# Design review of a minibinder against an alpha/beta fold hydrolase

The starting design is a 74-residue minibinder that lays two helices against an alpha/beta fold hydrolase from Pseudomonadota.

Target: MPMTLEVETGQFVQANGLKIHYHALGEGKPVVMLHGGGPGAAGWSNYSRNVKPLARTFRTIVIDLPGFGKSDKTASQGSVFEFMSDAVVGVMDALKIDKASFIGNSLGGGTSLKTCVRHPDRVDRMVLMGPAGSLPMFTMLPEGMRLLRSYYGGTGPSLEKLKTFLEYLVFDPSQISEELLQARYELSCDPQVIANPPMKNMGKQLPADQLWRDNLSALPHKTLLVFGREDRTVPLDAAFILLRTLRNATLHVMPNTGHWAQWERAEEFNRLCEEFLA

Starting design: HHHTQRERERERLQLERRANPVLTFIHIYLLEKARRRAEEEGGEEALRKGLDKVEAIMTGLFKIAKSIIDKIFP

Predicted structure:
């Protein structure tokens, strides 16, 4: 296998007037994989430990959401989740994928839920890791979420801010390589992103971005919730609320695991996905 | 002193995160009640009003919990 699988699998598509970067690998049932919204986020880095193993069984489609990775740098005019869900469906249309299962982390998790609400016939099953928007906002913002929302404020991006955020992203920050840190920092410093951060409207708490307000109990989609017990960005509370709200959900909680369960516990996560999405 | 102050801060943060089971239970109960009333009384309007009430109540309870924690671990 080439050392540059990320480069070889990368492709561009026009979707809803945007140039969207994605990675395609494998054959079989299509599985759309959506990353989180933290600084410097991208599809490949979010799923670097998952794509190749899952591609042995599935047609994996790893998308850089608008404003992230190598995709066009734009932000929603209104609801973030509506914008992202429509963009993902646009990519599916361009690739002639009528229905896919979704794997979604954080922003990608909330985007998956919103896609079920807005485009229910386009989604088969979901695997969600700490989906954003699923917990009603309390006055105490989880520290990982606070760091995410404040990254572009003040004096702007910095390596120190990013390192601190990544320390809250995962349970064991010693596993974050210098290469990953640098790659995320470079993406976060894109002038177009700084000028118009893709998650800026999330702080407005628009009704359509408060996913817990959607009629989630009406959704029939089989769902696997995978939460780190130590998630300091979207806390375990959200998992129990979702478990009781979604009609067809199962919950798997991983100890000593933060917000990046798919990366922190990749072997276990990949096995769960192969079983659940089969 | 640094170790004692840092230990209290870490314990407070862990207590806040671990003490949420009560608030989570209340939250689930209120959400389920609001959704059931909306199903019985009809419509998107009833659901929206019910969920607005749930948010207001939970925001208040969370502020009270934080205030208590801050007093225990100043």
């Amino acid at each position: 296998m080439p050392m540059t699988l990320e480069v070889e699998t990368g492709q561009f598509v026009q979707a809803n007037g945007l140039k969207i970067h994605y990675h395609a690998l494998g054959e079989g049932k299509p599985v759309v994989m959506l990353h989180g919204g933290g600084p410097g986020a991208a599809g490949w880095s979010n799923y670097s430990r998952n794509v190749k193993p899952l591609a042995r069984t599935f047609r994996t489609i790893v998308i850089d959401l608008p404003g992230f990775g190598k995709s066009d740098k734009t932000a929603s005019q209104g609801s973030v989740f509506e914008f992202m869900s429509d963009a993902v469906v646009g990519v599916m249309d361009a690739l002639k994928i009528d229905k896919a299962s979704f794997i979604g982390n954080s922003l990608g998790g909330g985007t998956s839920l919103k896609t079920c609400v807005r485009h229910p016939d386009r989604v088969d099953r979901m695997v969600l890791m700490g989906p954003a928007g699923s917990l009603p906002m309390f006055t105490m913002l989880p520290e990982g979420m606070r760091l995410l929302r404040s990254y572009y404020g003040g004096t702007g991006p910095s390596l120190e801010k990013l390192k601190t955020f990544l320390e809250y992203l995962v349970f064991d920050p010693s596993q974050i390589s210098e290469e990953l840190l640098q790659a995320r920092y470079e993406l976060s410093c894109d002038p177009q992103v700084i000028a118009n951060p893709p998650m800026k409207n999330m702080g407005k708490q628009l009704p359509a971005d408060q996913l817990w307000r959607d009629n989630l109990s009406a959704l029939p989609h089989k769902t696997l919730l995978v939460f780190g017990r130590e998630d300091r960005t979207v806390p375990l509370d959200a998992a129990f609320i979702l478990l009781r709200t979604l009609r067809n959900a199962t919950l798997h909680v991983m100890p000593n695991t933060g917000h990046w369960a798919q990366w922190e516990r990749a072997e276990e996560f990949n096995r769960l996905c192969e079983e659940f999405l089969a | 002193h640094h170790h004692t102050q840092r230990e209290r801060e870490r314990e407070r943060l862990q207590l806040e995160r671990r003490a949420n089971p009560v608030l989570t239970f209340i939250h689930i109960y209120l959400l389920e009640k609001a959704r059931r009333r909306a199903e019985e009384e009809g419509g998107e309007e009833a659901l929206r009003k019910g969920l607005d009430k749930v948010e207001a109540i939970m925001t208040g309870l969370f502020k009270i919990a934080k205030s208590i924690i801050d007093k225990i671990f100043p």

The binder's first helix rests on the target's helical residues D237, F240, I241 and R244. Both binder helices touch target W212 and the target loop from P136 to M140, and the second forms salt bridges with target R213. All structures, and all judgments that binding rises, falls or holds, are computed rather than measured.

Each design is made from the running best, initially the starting design, and its swaps carry forward only if it improves on that.

1. The L51V design is predicted to bind more weakly than the running best. Binder L51, on the second helix, lies against target W212 and R213. Valine is shorter and less comfortable in a helix, so lost reach or local stability may be the cost. The variant cannot be placed reliably on the target, which leaves its contacts unknown.

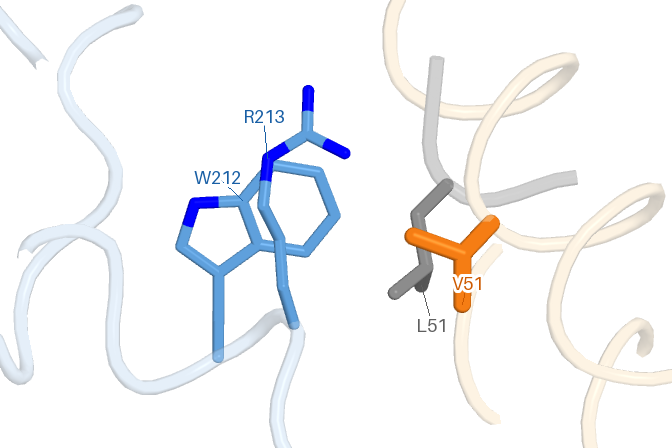
L51V beside target W212 and R213, with the old side chain gray, the new one orange and target residues blue. Each close-up shows one of several predicted models, with close polar atoms joined by dashes; the text counts only contacts that most of the models share.

2. Under E32Y, the interface is predicted to weaken. Binder E32, on the first helix, forms a salt bridge with target R244 that neutral tyrosine cannot keep. That pairing may help this particular design, but without a dependable model of the new complex, lost charge cannot be told apart from a poorly fitting ring.

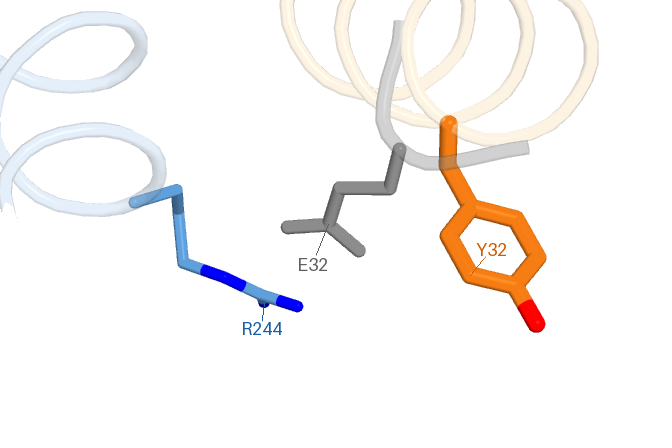
E32Y with target R244.

3. The design combining R17W and R35S is expected to bind much worse. Both positions are on the binder's first helix: R17 has no lasting target contact, while R35 hydrogen-bonds to the backbone of target W212. Serine is probably too short to reach that far, but the variant's placement is uncertain and neither swap can be blamed alone.

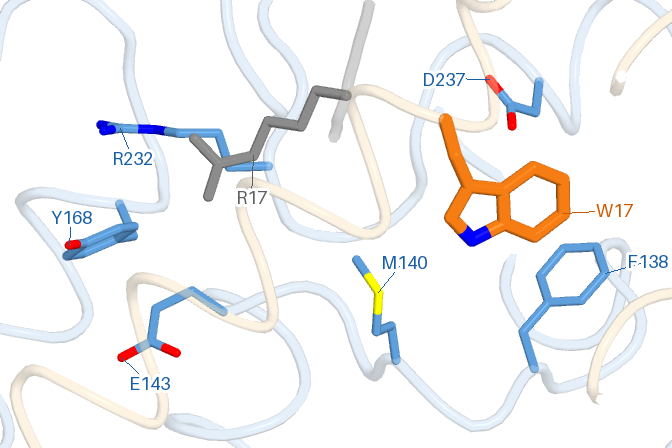
R17W, laid onto the earlier design's pose, with target F138, M140, E143, Y168, R232 and D237.

4. Following E55K, the target is predicted to be bound less well than by the running best. Binder E55, on the second helix, leans on target W212 and pairs with the positive charge of R213. No trustworthy pose emerges for the variant, plausibly because lysine turns that attraction into repulsion.

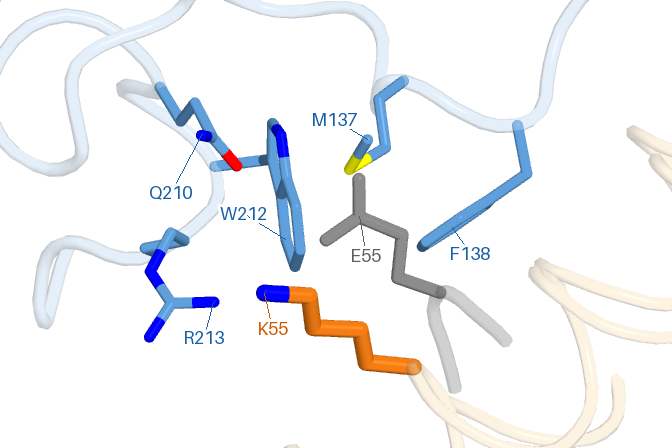
E55K among target M137, F138, Q210, W212 and R213.

5. For R17A with D52V, the computed verdict is a severely impaired binder. Binder R17 has no regular partner on the target, whereas D52, on the second helix, makes a salt bridge to target R213. Losing that bridge is a tempting explanation, but the new contacts are unresolved. Both designs that replace R17 also fare very poorly, so a role for that arginine cannot be excluded.

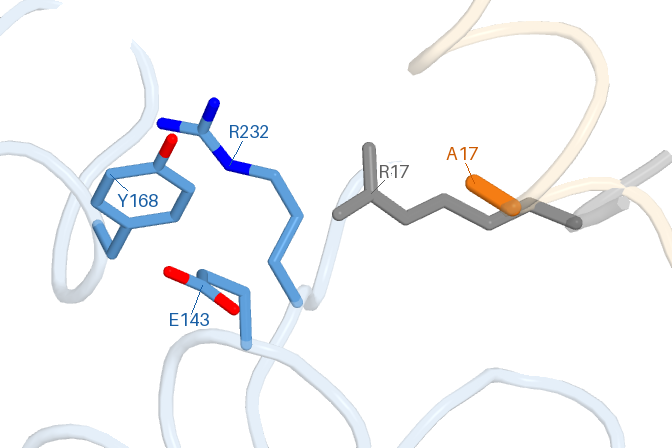
R17A, superimposed on the earlier design's pose, with target E143, Y168 and R232.

6. With N20Y and I28K together, the predicted result is a loss relative to the running best. On the binder's first helix, N20 only grazes target D237, while I28 nestles against F240, I241 and R244. Lysine would bring a positive charge to a largely hydrophobic patch beside an arginine. That looks unfavorable, though the design has no settled pose and the tyrosine may contribute.

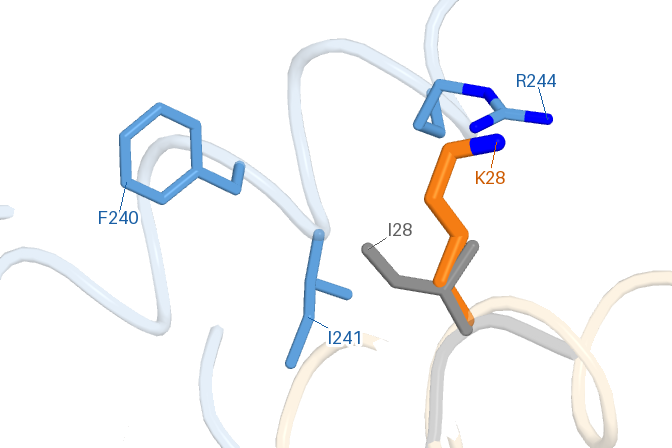
I28K, overlaid on the earlier design's pose, with target F240, I241 and R244.

7. The I28M design is expected to bind more strongly than the running best. Methionine meets the same target residues as isoleucine, F240, I241 and R244, but the binder shifts. Binder N20 now touches target T139 and M140 and hydrogen-bonds to the M140 backbone. A flexible, unbranched side chain may keep the hydrophobic patch covered while letting the helix settle toward the loop. I28M is carried forward.

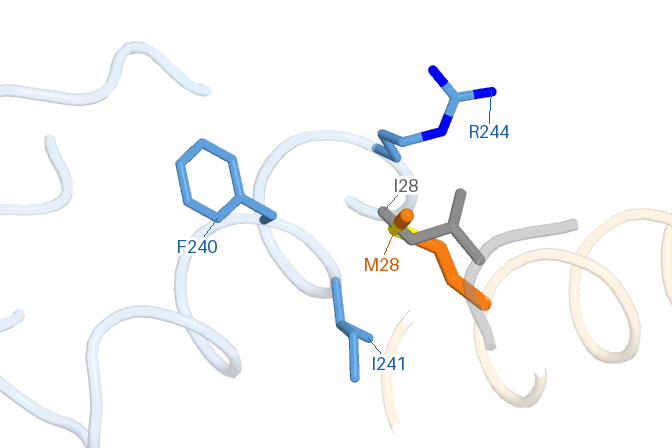
I28M against target F240, I241 and R244.

8. Under L51K, the modelled interface becomes much weaker. In the running best, binder L51 contacts target W212 and R213, and its backbone hydrogen-bonds to R213. The variant yields no credible pose. In this sequence context, lysine may fail to find an arrangement that offsets its charge so close to the arginine.

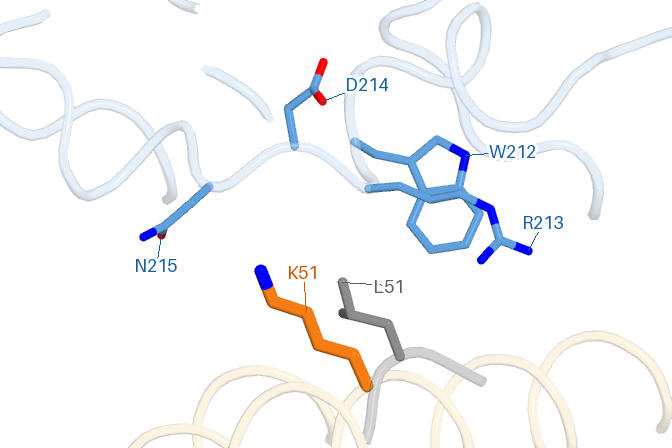
L51K with target W212, R213, D214 and N215.

9. The T59S design is predicted to bind about as well as the running best. Threonine and serine at this second-helix position both just brush target F138, so the lost methyl group seems to matter little. T59 stays.

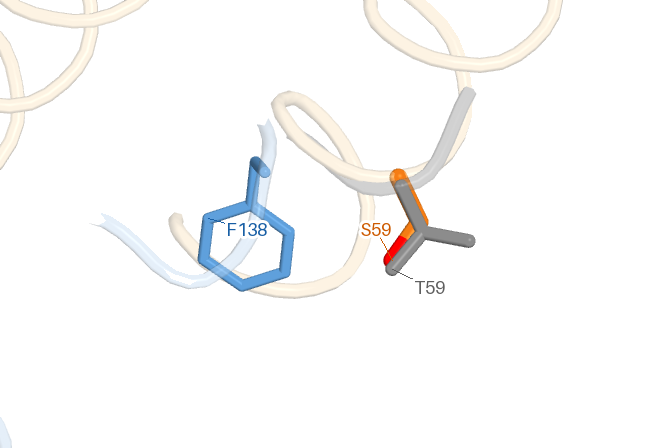
T59S near target F138.

10. Following H27I, the target is expected to be bound about as well as before. Binder H27, on the first helix, sits against target P136, F138 and W212. Isoleucine keeps the two loop contacts but loses W212, while binder E55 picks up target M137 and binder K66 picks up M140. These gains and losses may cancel, and the swap is not kept.

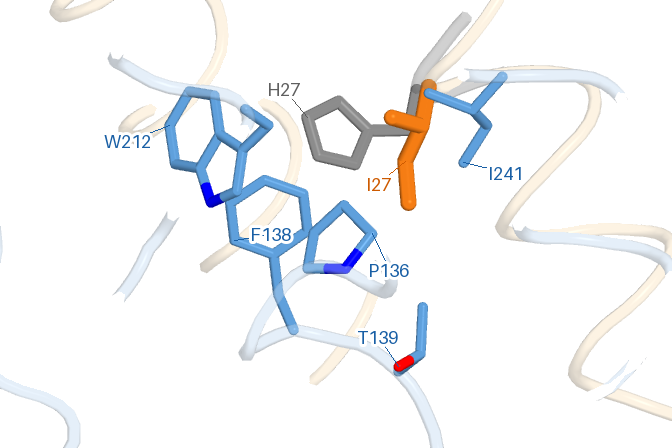
H27I among target P136, F138, T139, W212 and I241.

11. For H27F, the computed verdict is an improved binder. Phenylalanine retains target P136, F138 and W212 and adds I241. Elsewhere, binder E55 gains target M137, and binder L23 loses T139. Since isoleucine brings no gain, hydrophobicity alone seems insufficient: a large nonpolar ring probably helps by spanning the target's loop and helical residues. H27F joins I28M in the running best.

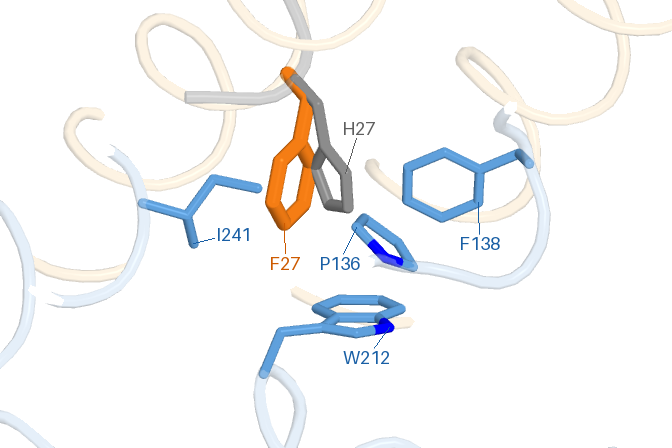
H27F among target P136, F138, W212 and I241.

12. With E45A, the predicted result is parity with the running best. Neither side chain at this second-helix position holds a contact with the target. A salt bridge appears elsewhere, between binder E16 and target R146, without evident benefit. E45 stays.

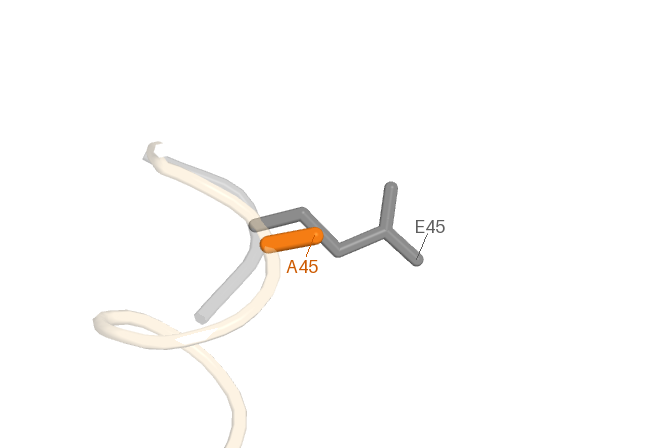
E45A, with no target residue close enough to draw.

13. The design pairing P21L with L51K is predicted to bind more strongly than the running best. On the binder's first helix, leucine at 21 only skims target D237, as proline does. Binder K51 keeps the packing against target W212 and R213 and adds hydrogen bonds to the backbones of W212, R213 and D214, while binder R35 gives up its bonds to the W212 and D214 backbones. Lysine seems suited here because its carbon chain can pack while its amino group reaches backbone carbonyls. Yet L51K alone is a large predicted loss in design 8. Removing the proline may let the helix adjust, or F27 may prepare the fit, and these designs do not separate the possibilities. Both swaps are carried forward.

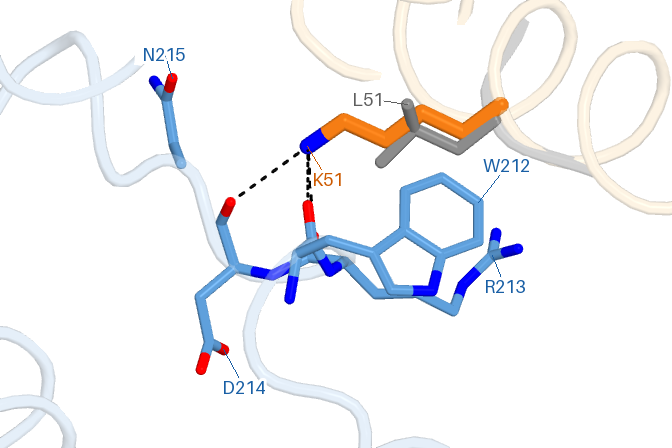
L51K beside target W212, R213, D214 and N215.

14. Under E32W, the interface is predicted to become neither stronger nor weaker. The salt bridge to target R244 disappears, tryptophan finds no lasting partner, and binder E55 loses contact with target F138. The bridge therefore seems dispensable here. The contacts do not explain the contrast with E32Y, though the interface may now be better supported elsewhere. E32 stays.

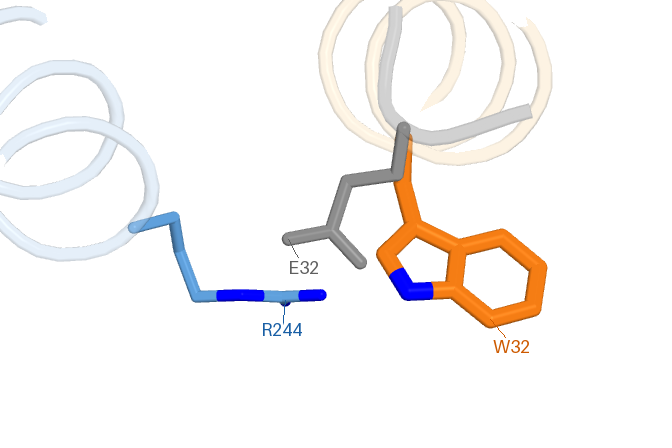
E32W with target R244.

The overall best is design 13, which carries P21L, H27F, I28M and L51K. Its interface is modelled with confidence, and it is predicted to bind far better than the starting design.

Final design: HHHTQRERERERLQLERRANLVLTFIFMYLLEKARRRAEEEGGEEALRKGKDKVEAIMTGLFKIAKSIIDKIFP

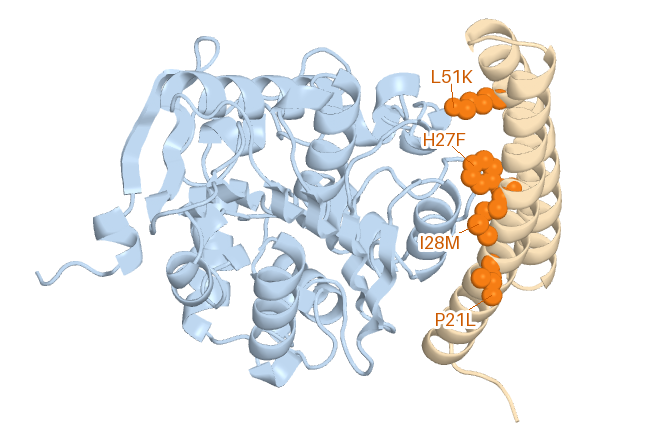
The whole final complex, with the target pale blue, the binder pale orange and side chains that differ from the start as orange spheres.

Against this target, the predictions favor a hydrophobic center on the binder's first helix: a nonpolar aromatic ring at 27 between target P136, F138, W212 and I241, and a flexible methionine at 28 against F240, I241 and R244. Binder L31 also covers target W212, and binder M58 and F62 cover the loop around F138, although these three are untested. Binder N20 adds a hydrogen bond to that loop's backbone.

On the second helix, the predictions favor keeping acidic side chains facing target R213, with clearer evidence for E55 than for D52. Position 51 does best with a long side chain, either leucine or, in the company of L21 and F27, a lysine that reaches the target backbone. The predictions disfavor valine at 51, a positive charge at 55 and possibly at 28, and lysine at 51 without its accompanying swaps. Replacing binder R17 or R35 calls for caution, though the evidence comes only from paired swaps. Positions 45 and 59 tolerate the swaps tried, while an aromatic residue at 32 offers no predicted gain.